# Mutating a nanobody against the UPF0235 protein EU538_03895

The target is the UPF0235 protein EU538_03895 from a Thorarchaeota archaeon.

Target sequence: MIDEAIWKGDAGTFVRVVVKTQSREEELIAGVLPRFVEINLHSPARKGKANKELLKRFSDVVGCMMSEIAIASGHKSPEKILLIAGRDAEEIREILLENV

Starting nanobody (numbered sequentially, not by an antibody scheme): QVQLQESGGGLVQAGGSLRLSCAASERNDNLSLMGWFRQGPGKEREFAAAISWSEGDTYYADSVKGRFTISRDNDKNTVYLQMNSLKPDDTAVYYCAAIVEVRLPGSPFLPIYDYWGQGTQVTVSS

Structure prediction before any mutation:
């Protein structure tokens, strides 16, 4: 069982996020907590808009292609797990912390 | 546990097509994502394609986008990868992978488990 916000699996790096939709905050990363990363999105939680914004902006922050990030869990939930293919977990952690 | 069985690999000439299948044998009540990774000779395993089980959203590595199409048949617990316009660089062992999520009552966290097939060889000759 994984209790960490960011961890390495065989498929790549997993990131547990909690998403706030319709946020006025400009910064994507609200915080990196022990068990999840807090995410601000402008889009509403409907018709996949929030998920599309999440994948686009998250990929820009970590410096990868959108095609390298998938929602591994929680498509219809504010609590999600992202899979970043082929990246190192500590590298991703450092990037996220630098972008709070 | 989920057991995954790949099929459909083989030898094909450049420009040809193959269709891979991956059947999940038992439990998929909490199946979230299925897809394919590949490992070419002397290379690290890389993502190729994936499909979300409930939503049908597709994800493709740039190297295969436009040539590969992933699809699913939920009734058969099976994912398919149609590979067209194959190139020698597509030569690899293709691994099926599945992500299963479990929501624990009262928990804010979604535990996940990933499962892998044994792989099927795809060889593209020039």
């Amino acid at each position: 069982m994984i209790d960490e916000a960011i961890w390495k699996g065989d498929a790549g790096t997993f990131v547990r996020v909690v998403v706030k939709t319709q946020s006025r905050e400009e910064e994507l990363i609200a915080g990196v907590l022990p068990r999840f990363v807090e995410i601000n999105l402008h889009s509403p939680a409907r018709k996949g808009k929030a998920n599309k914004e999440l994948l686009k902006r998250f990929s820009d922050v970590v410096g990868c292609m959108m095609s390298e990030i998938a929602i591994a869990s929680g498509h219809k939930s504010p609590e999600k797990i992202l899979l970043i293919a082929g990246r190192d977990a500590e590298e991703i952690r450092e990037i996220l912390l630098e972008n709070v | 546990q989920v057991q995954l069985q790949e099929s459909g690999g083989g030898l094909v000439q450049a420009g040809g097509s193959l269709r891979l299948s991956c059947a999940a044998s038992e439990r998929n009540d909490n199946l979230s994502l299925m897809g394919w990774f590949r490992q070419g000779p002397g290379k690290e395993r890389e993502f190729a394609a994936a499909i979300s089980w409930s939503e049908g959203d597709t994800y493709y590595a740039d190297s295969v986008k436009g040539r590969f199409t992933i699809s699913r048949d939920n009734d058969k617990n099976t994912v398919y990868l149609q590979m067209n316009s194959l190139k020698p660089d597509d030569t690899a062992v293709y691994y099926c992978a599945a992500i299963v999520e479990v929501r624990l009552p009262g928990s804010p966290f979604l535990p996940i488990y990933d499962y892998w097939g044994q792989g099927t060889q795809v060889t593209v000759s020039s």

All structures and binding outcomes here come from computed predictions rather than measurements.

## Round 1

In the binder, Tyr59 rests on target Ala70, Phe109 lies against target Arg16 and Arg35, and Asp114 sits near the similarly charged target Asp10. What happens to binding if we go with p.Tyr59Phe/p.Phe109Tyr/p.Asp114Gly?

Prediction: Binding gets much weaker. No reliable complex emerges, so the contacts cannot explain why.

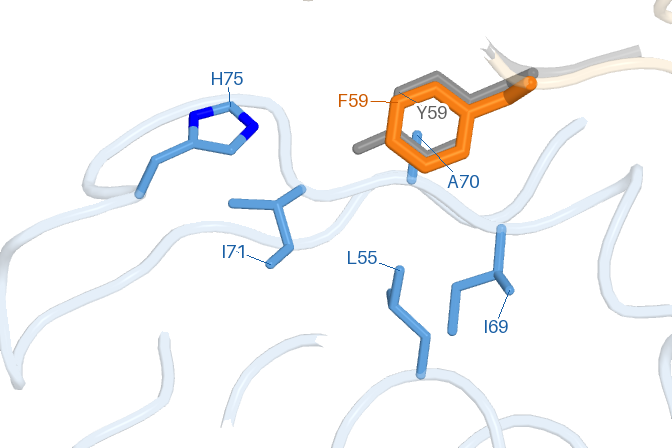
p.Tyr59Phe beside target Ala70 and His75, with the old side chain gray, the new one orange and target residues blue. Each close-up shows one of several predicted models, with close polar atoms joined by dashes; the description keeps to bonds found in a majority of the models.

## Round 2

Binder Glu55 touches target His75, while Phe109 and Asp114 sit as before. Could p.Glu55Tyr/p.Phe109Leu/p.Asp114Lys give the binder a tighter hold?

Prediction: No, a far looser one. Again, the binder cannot be placed reliably. Both rounds replace Phe109 and Asp114, but neither isolates a cause.

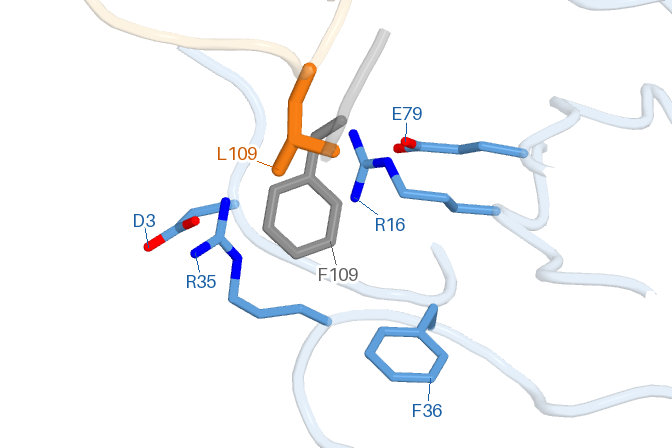
p.Phe109Leu with target Arg16, Arg35 and Phe36.

## Round 3

Binder Pro111 has no consistent partner, and Glu55 leans on target His75. Would p.Glu55Asp/p.Pro111Arg tighten or loosen the grip?

Prediction: Tighten it, making this the parent sequence for further mutations. Arg111 finds no steady partner. Asp55 still touches target His75, which gains hydrogen bonds from binder Ser52 and Tyr59. Binder Leu33 meets target Ala72, while Phe47 leaves target Ala85. The shorter Asp may let its neighbors settle around the histidine, though it is not tested alone.

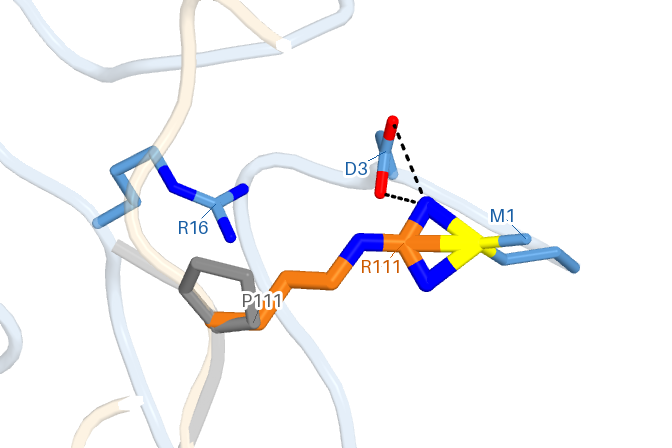
p.Pro111Arg with target Met1, Asp3 and Arg16.

## Round 4

The backbone of binder Leu110 hydrogen-bonds to target Arg16 and Glu79, and Asp114 remains near target Asp10. How would binding shift with p.Leu110Ile/p.Asp114Thr?

Prediction: It would probably strengthen, and both mutations carry forward. Ile110 keeps only the Arg16 bond, Thr114 grazes target Phe14, and binder Leu33 eases off target Ala72. Relief of charge repulsion may contribute, although removing Asp114 does not rescue the combinations in rounds 1 and 2.

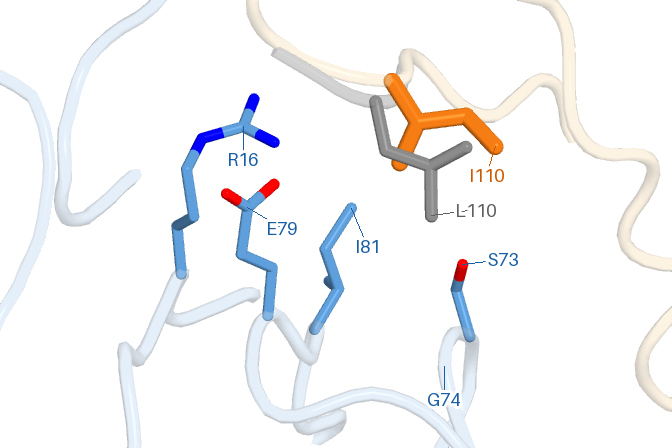
p.Leu110Ile with target Arg16, Ser73 and Glu79.

## Round 5

Binder Ser52 hydrogen-bonds to target His75, and Arg111 now forms a salt bridge with target Asp3. Were the binder to carry p.Ser52Leu/p.Arg111His, how would it fare?

Prediction: Likely far worse than the parent sequence. Leu52 touches His75, but the hydrogen bonds from binder positions 52 and 59 disappear. His111 rests on target Met1 without the salt bridge. Simple packing seems a poor substitute for these polar contacts.

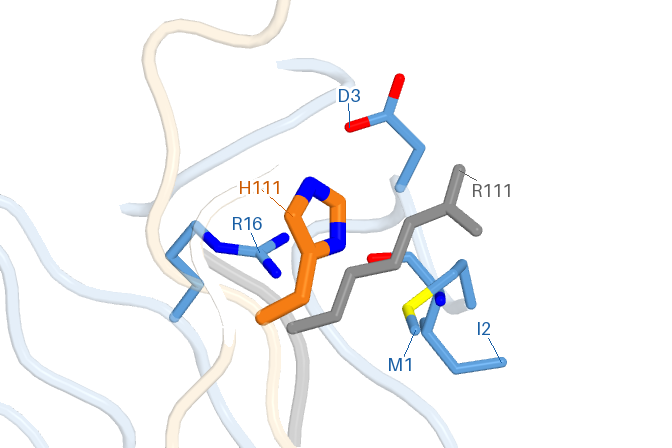
p.Arg111His with target Met1 and Asp3.

## Round 6

Binder Leu33 brushes target Ile71 and Ala72, and Asp55 lightly touches target His75. Consider p.Leu33Asn/p.Asp55Gly. Does it raise, lower or preserve binding?

Prediction: Lowers it sharply. Asn33 hydrogen-bonds to the backbone of both its target neighbors, but Gly55 loses contact. Binder Ser52 and Tyr59 lose their His75 bonds, and Ile99 leaves target Phe14. The new bonds apparently cannot repay those losses.

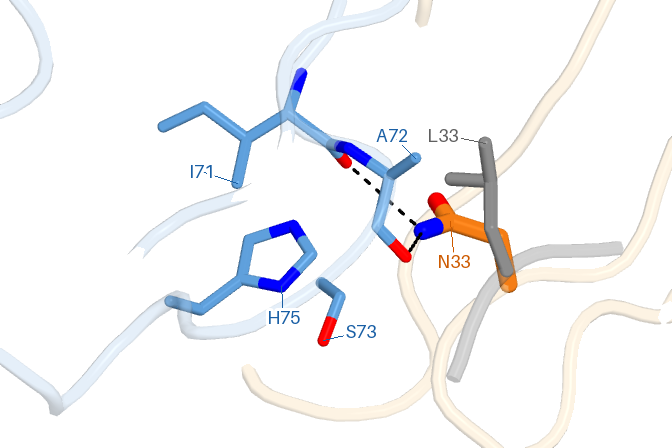
p.Leu33Asn with target Ile71, Ala72 and His75.

## Round 7

Binder Ser32 hydrogen-bonds to the backbone of target Ala72, while Asp55 skims target His75. What happens if we go with p.Ser32Asn/p.Asp55Asn?

Prediction: Binding gets weaker. Asn55 settles against His75, but Asn32 only grazes target Ala72 and Ser73. Serine's small hydroxyl probably fits that backbone better than a longer amide.

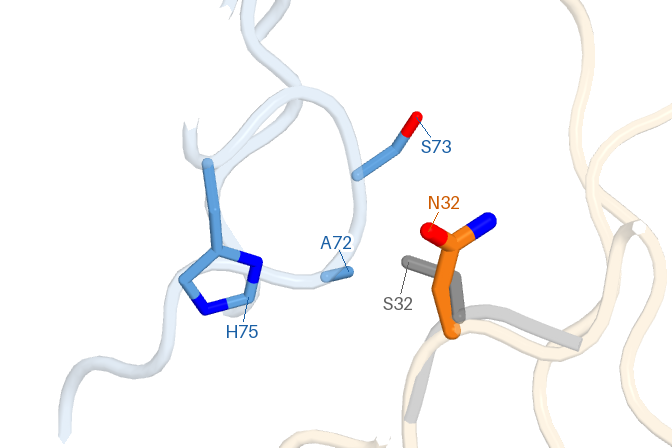
p.Ser32Asn with target Ala72, Ser73 and His75.

## Round 8

Binder Tyr59 lies on target Ala70 and hydrogen-bonds to target His75, while Leu33 just reaches target Ile71 and Ala72. Could p.Leu33Val/p.Tyr59Ala give a tighter hold?

Prediction: No, a looser one. Val33 nestles against Ala72, but Ala59 has no steady contact and binder Ile99 leaves target Phe14. Losing tyrosine's ring and hydroxyl is a plausible cause.

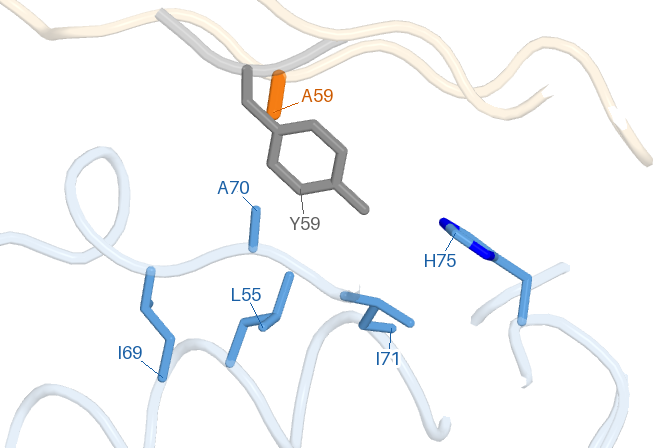
p.Tyr59Ala with target Ala70, Ile71 and His75.

## Round 9

Binder Tyr59 spans target Ala70 and His75, Ile99 contacts target Phe14 and Ala72, and Arg111 pairs with target Asp3. Would p.Tyr59Phe/p.Ile99Phe/p.Arg111Lys tighten or loosen the grip?

Prediction: Loosen it. Phe99 reaches target Ala11, Phe14 and Leu83. Phe59 keeps Ala70 but has no hydroxyl for His75, and Lys111 trades the salt bridge for contact with target Trp7. Binder Glu101 also loses its bond to the target Gly74 backbone. The polar losses may outweigh the added packing.

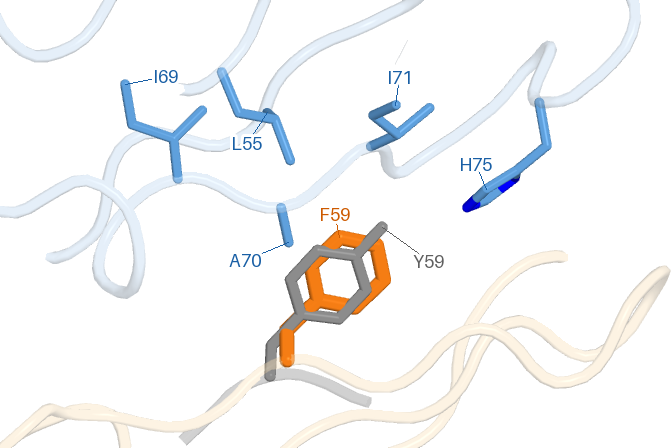
p.Tyr59Phe with target Ile69, Ala70 and His75.

## Round 10

Binder Ser32 bonds to the target Ala72 backbone, and Tyr59 engages target Ala70 and His75. How would binding shift with p.Ser32Ile/p.Tyr59Lys?

Prediction: It would likely weaken greatly. There is no trustworthy bound structure to inspect, though removing both hydrogen-bonding hydroxyls could be responsible.

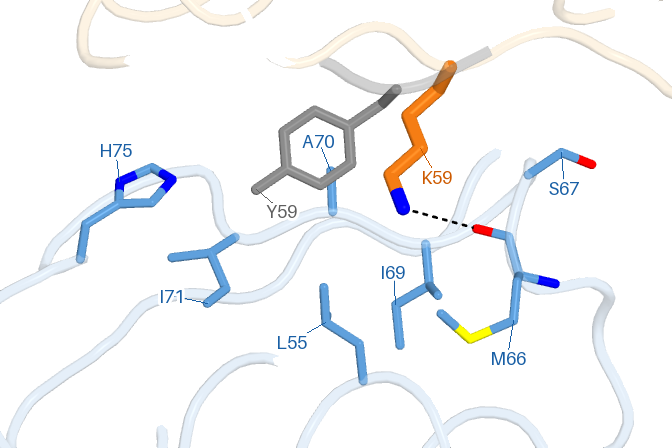
p.Tyr59Lys with target Ser67, Ala70 and His75.

## Round 11

Binder Leu33 makes glancing contact with target Ile71 and Ala72, as Ser54 does with target His75 and Lys76. Were the binder to carry p.Leu33Lys/p.Ser54Leu, how would it fare?

Prediction: Likely much worse than the parent sequence. The binder shifts position, with Lys33 against His75 and Leu54 unpartnered. Binder Ser32 and Ser52 lose their hydrogen bonds, and Phe37 leaves target Ala11. The original arrangement may have no room for these longer side chains.

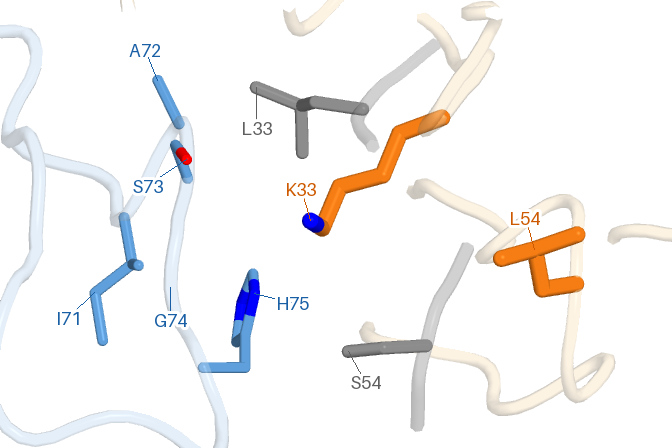
p.Leu33Lys/p.Ser54Leu with target Ile71 through His75.

## Round 12

Binder Ile99 contacts target Phe14 and Ala72, Ser107 brushes target Asp3, and the Ile110 backbone bonds to target Arg16. Consider p.Ile99Phe/p.Ser107Asp/p.Ile110Leu. Does it raise, lower or preserve binding?

Prediction: Raises it, giving a new parent sequence. Phe99 covers target Ala11, Phe14 and Leu83. Asp107 forms a salt bridge with target Arg35, despite lying near the negative target Glu4, and the restored Leu110 keeps the backbone bond. Binder Leu33 and Asp55 close up on target Ala72 and His75, respectively.

Broader hydrophobic contact and the new charge pair plausibly help. Phe99 makes the same contacts in round 9, however, so it does not guarantee a gain.

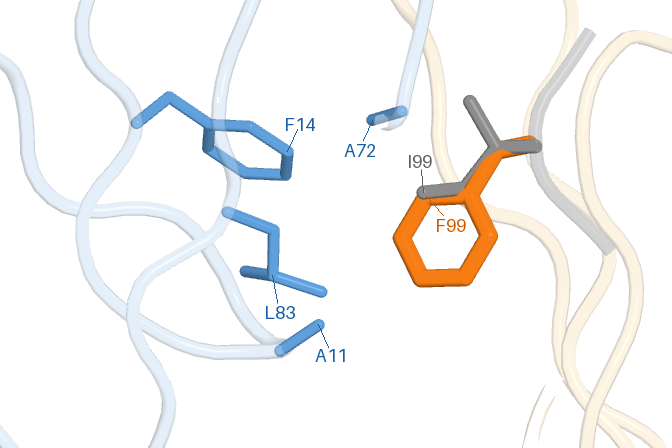
p.Ile99Phe with target Ala11, Phe14, Ala72 and Leu83.

## Round 13

Binder Leu104 and Tyr113 make no lasting contact with the target. What happens if we go with p.Leu104Ile/p.Tyr113Glu?

Prediction: Binding is roughly unchanged, and the parent sequence stays. The backbone of binder Tyr60 gains a bond to target Ser67, but neither new residue engages the target, which probably explains the tolerance.

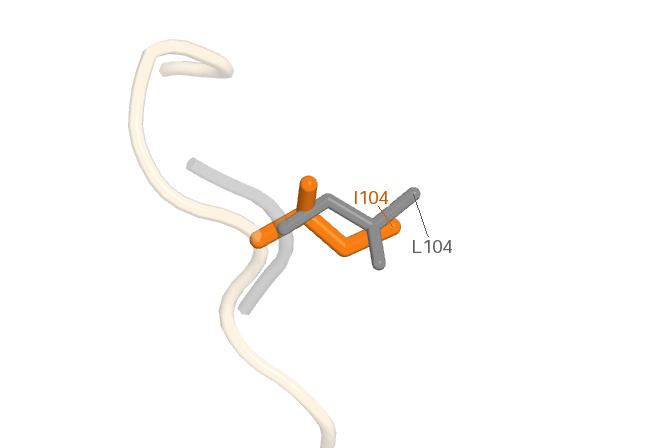
p.Leu104Ile, with no target residue near enough to draw.

## Round 14

Binder Asp55 rests on target His75. Binder Tyr59 covers target Ala70 and hydrogen-bonds to target His75 and the Ile71 backbone. Could p.Asp55Asn/p.Tyr59His give a tighter hold?

Prediction: No, a looser one. His59 keeps Ala70 but bonds to the target Ile69 backbone instead. Asn55 only skims His75, and binder Asp62 loses its bond to target Ser67. Histidine may be too short to reach tyrosine's partners.

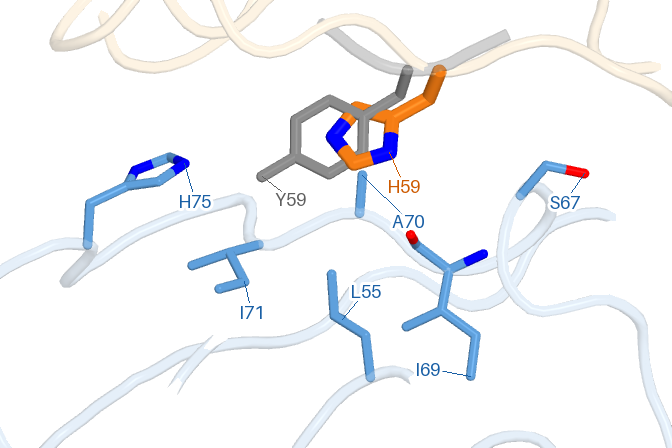
p.Tyr59His with target Ile69, Ala70, Ile71 and His75.

## Round 15

Binder Asp107 pairs with target Arg35 near target Glu4, while Thr114 grazes target Ala11 and Phe14. Would p.Asp107Glu/p.Thr114Ser tighten or loosen the grip?

Prediction: Loosen it. Glu107 loses the salt bridge yet stays near Glu4, and Ser114 brushes target Asp10. The longer acid seems to keep the repulsion without the attraction, although Ser114 may share the blame.

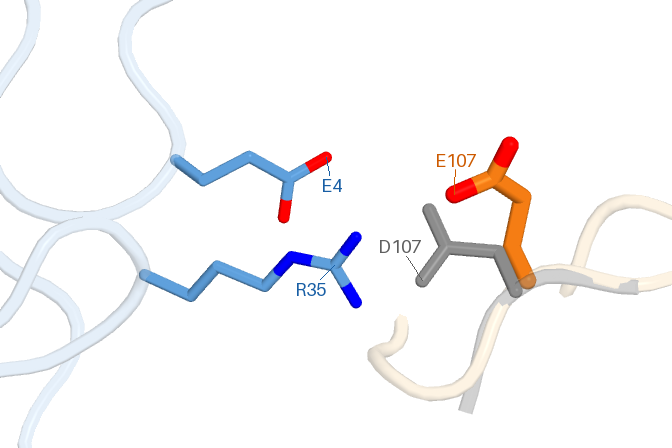
p.Asp107Glu with target Glu4 and Arg35.

## Round 16

Binder Ser54 skims target His75 and Lys76, Tyr59 engages target Ala70, Ile71 and His75, and the Leu110 backbone bonds to target Arg16. How would binding shift with p.Ser54Asn/p.Tyr59His/p.Leu110Phe?

Prediction: It would likely weaken. Phe110 adds packing and a backbone bond with target Glu79, but Asn54 loses contact and His59 again bonds to target Ile69. Binder Asp55 also leaves His75, so poorer engagement of that histidine may outweigh the gains.

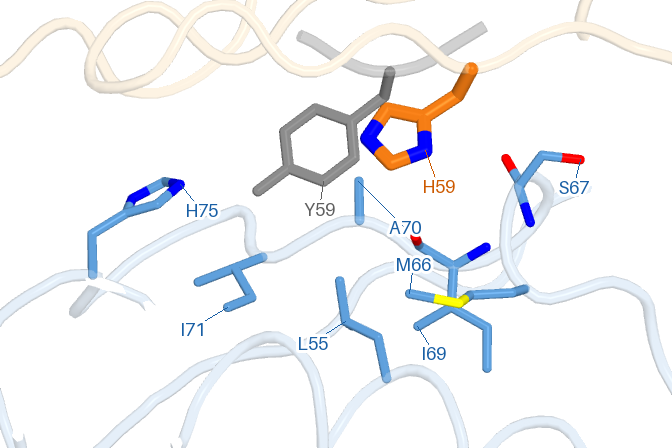
p.Tyr59His with target Ser67, Ile69, Ala70 and His75.

## What this target wants from a binder

The best design comes from round 12 and is predicted to bind far better than the start. It carries p.Glu55Asp/p.Ile99Phe/p.Ser107Asp/p.Pro111Arg/p.Asp114Thr.

Final sequence: QVQLQESGGGLVQAGGSLRLSCAASERNDNLSLMGWFRQGPGKEREFAAAISWSDGDTYYADSVKGRFTISRDNDKNTVYLQMNSLKPDDTAVYYCAAFVEVRLPGDPFLRIYTYWGQGTQVTVSS

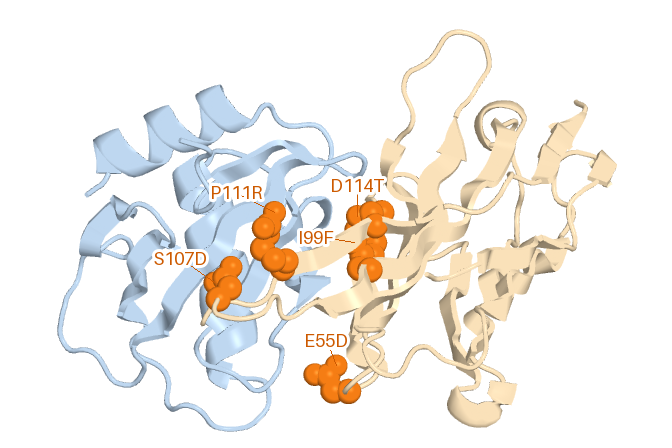
The final complex, with the target pale blue, the binder pale orange and side chains that differ from the start as orange spheres.

Every round combines mutations, so individual preferences are inferences. Around target Ala70 through His75, the predictions favor well-placed hydroxyls on binder Ser32, Ser52 and Tyr59, supported by hydrophobic Leu33 and short, acidic Asp55.

They also favor hydrophobic cover for target Ala11, Phe14, Ile81 and Leu83, supplied by binder Phe99 and Ile112 in CDR3 and by framework Phe37 and Trp116. Binder Phe109 lays its ring against target Arg16 and Arg35, while position 110 bonds through its backbone as either Leu or Ile. Among charged contacts, the favored design pairs binder Asp107 with target Arg35 and binder Arg111 with target Glu4, and replaces the acid near target Asp10 with neutral Thr114.

The predictions argue against replacing binder Tyr59 or Phe109, enlarging Ser32 or Ser52, putting Asn or Lys at position 33, or lengthening Asp107. Above all, they favor keeping the hydrogen bonds to target His75, since every variant that gives one up is predicted to bind less well, whatever it gains elsewhere.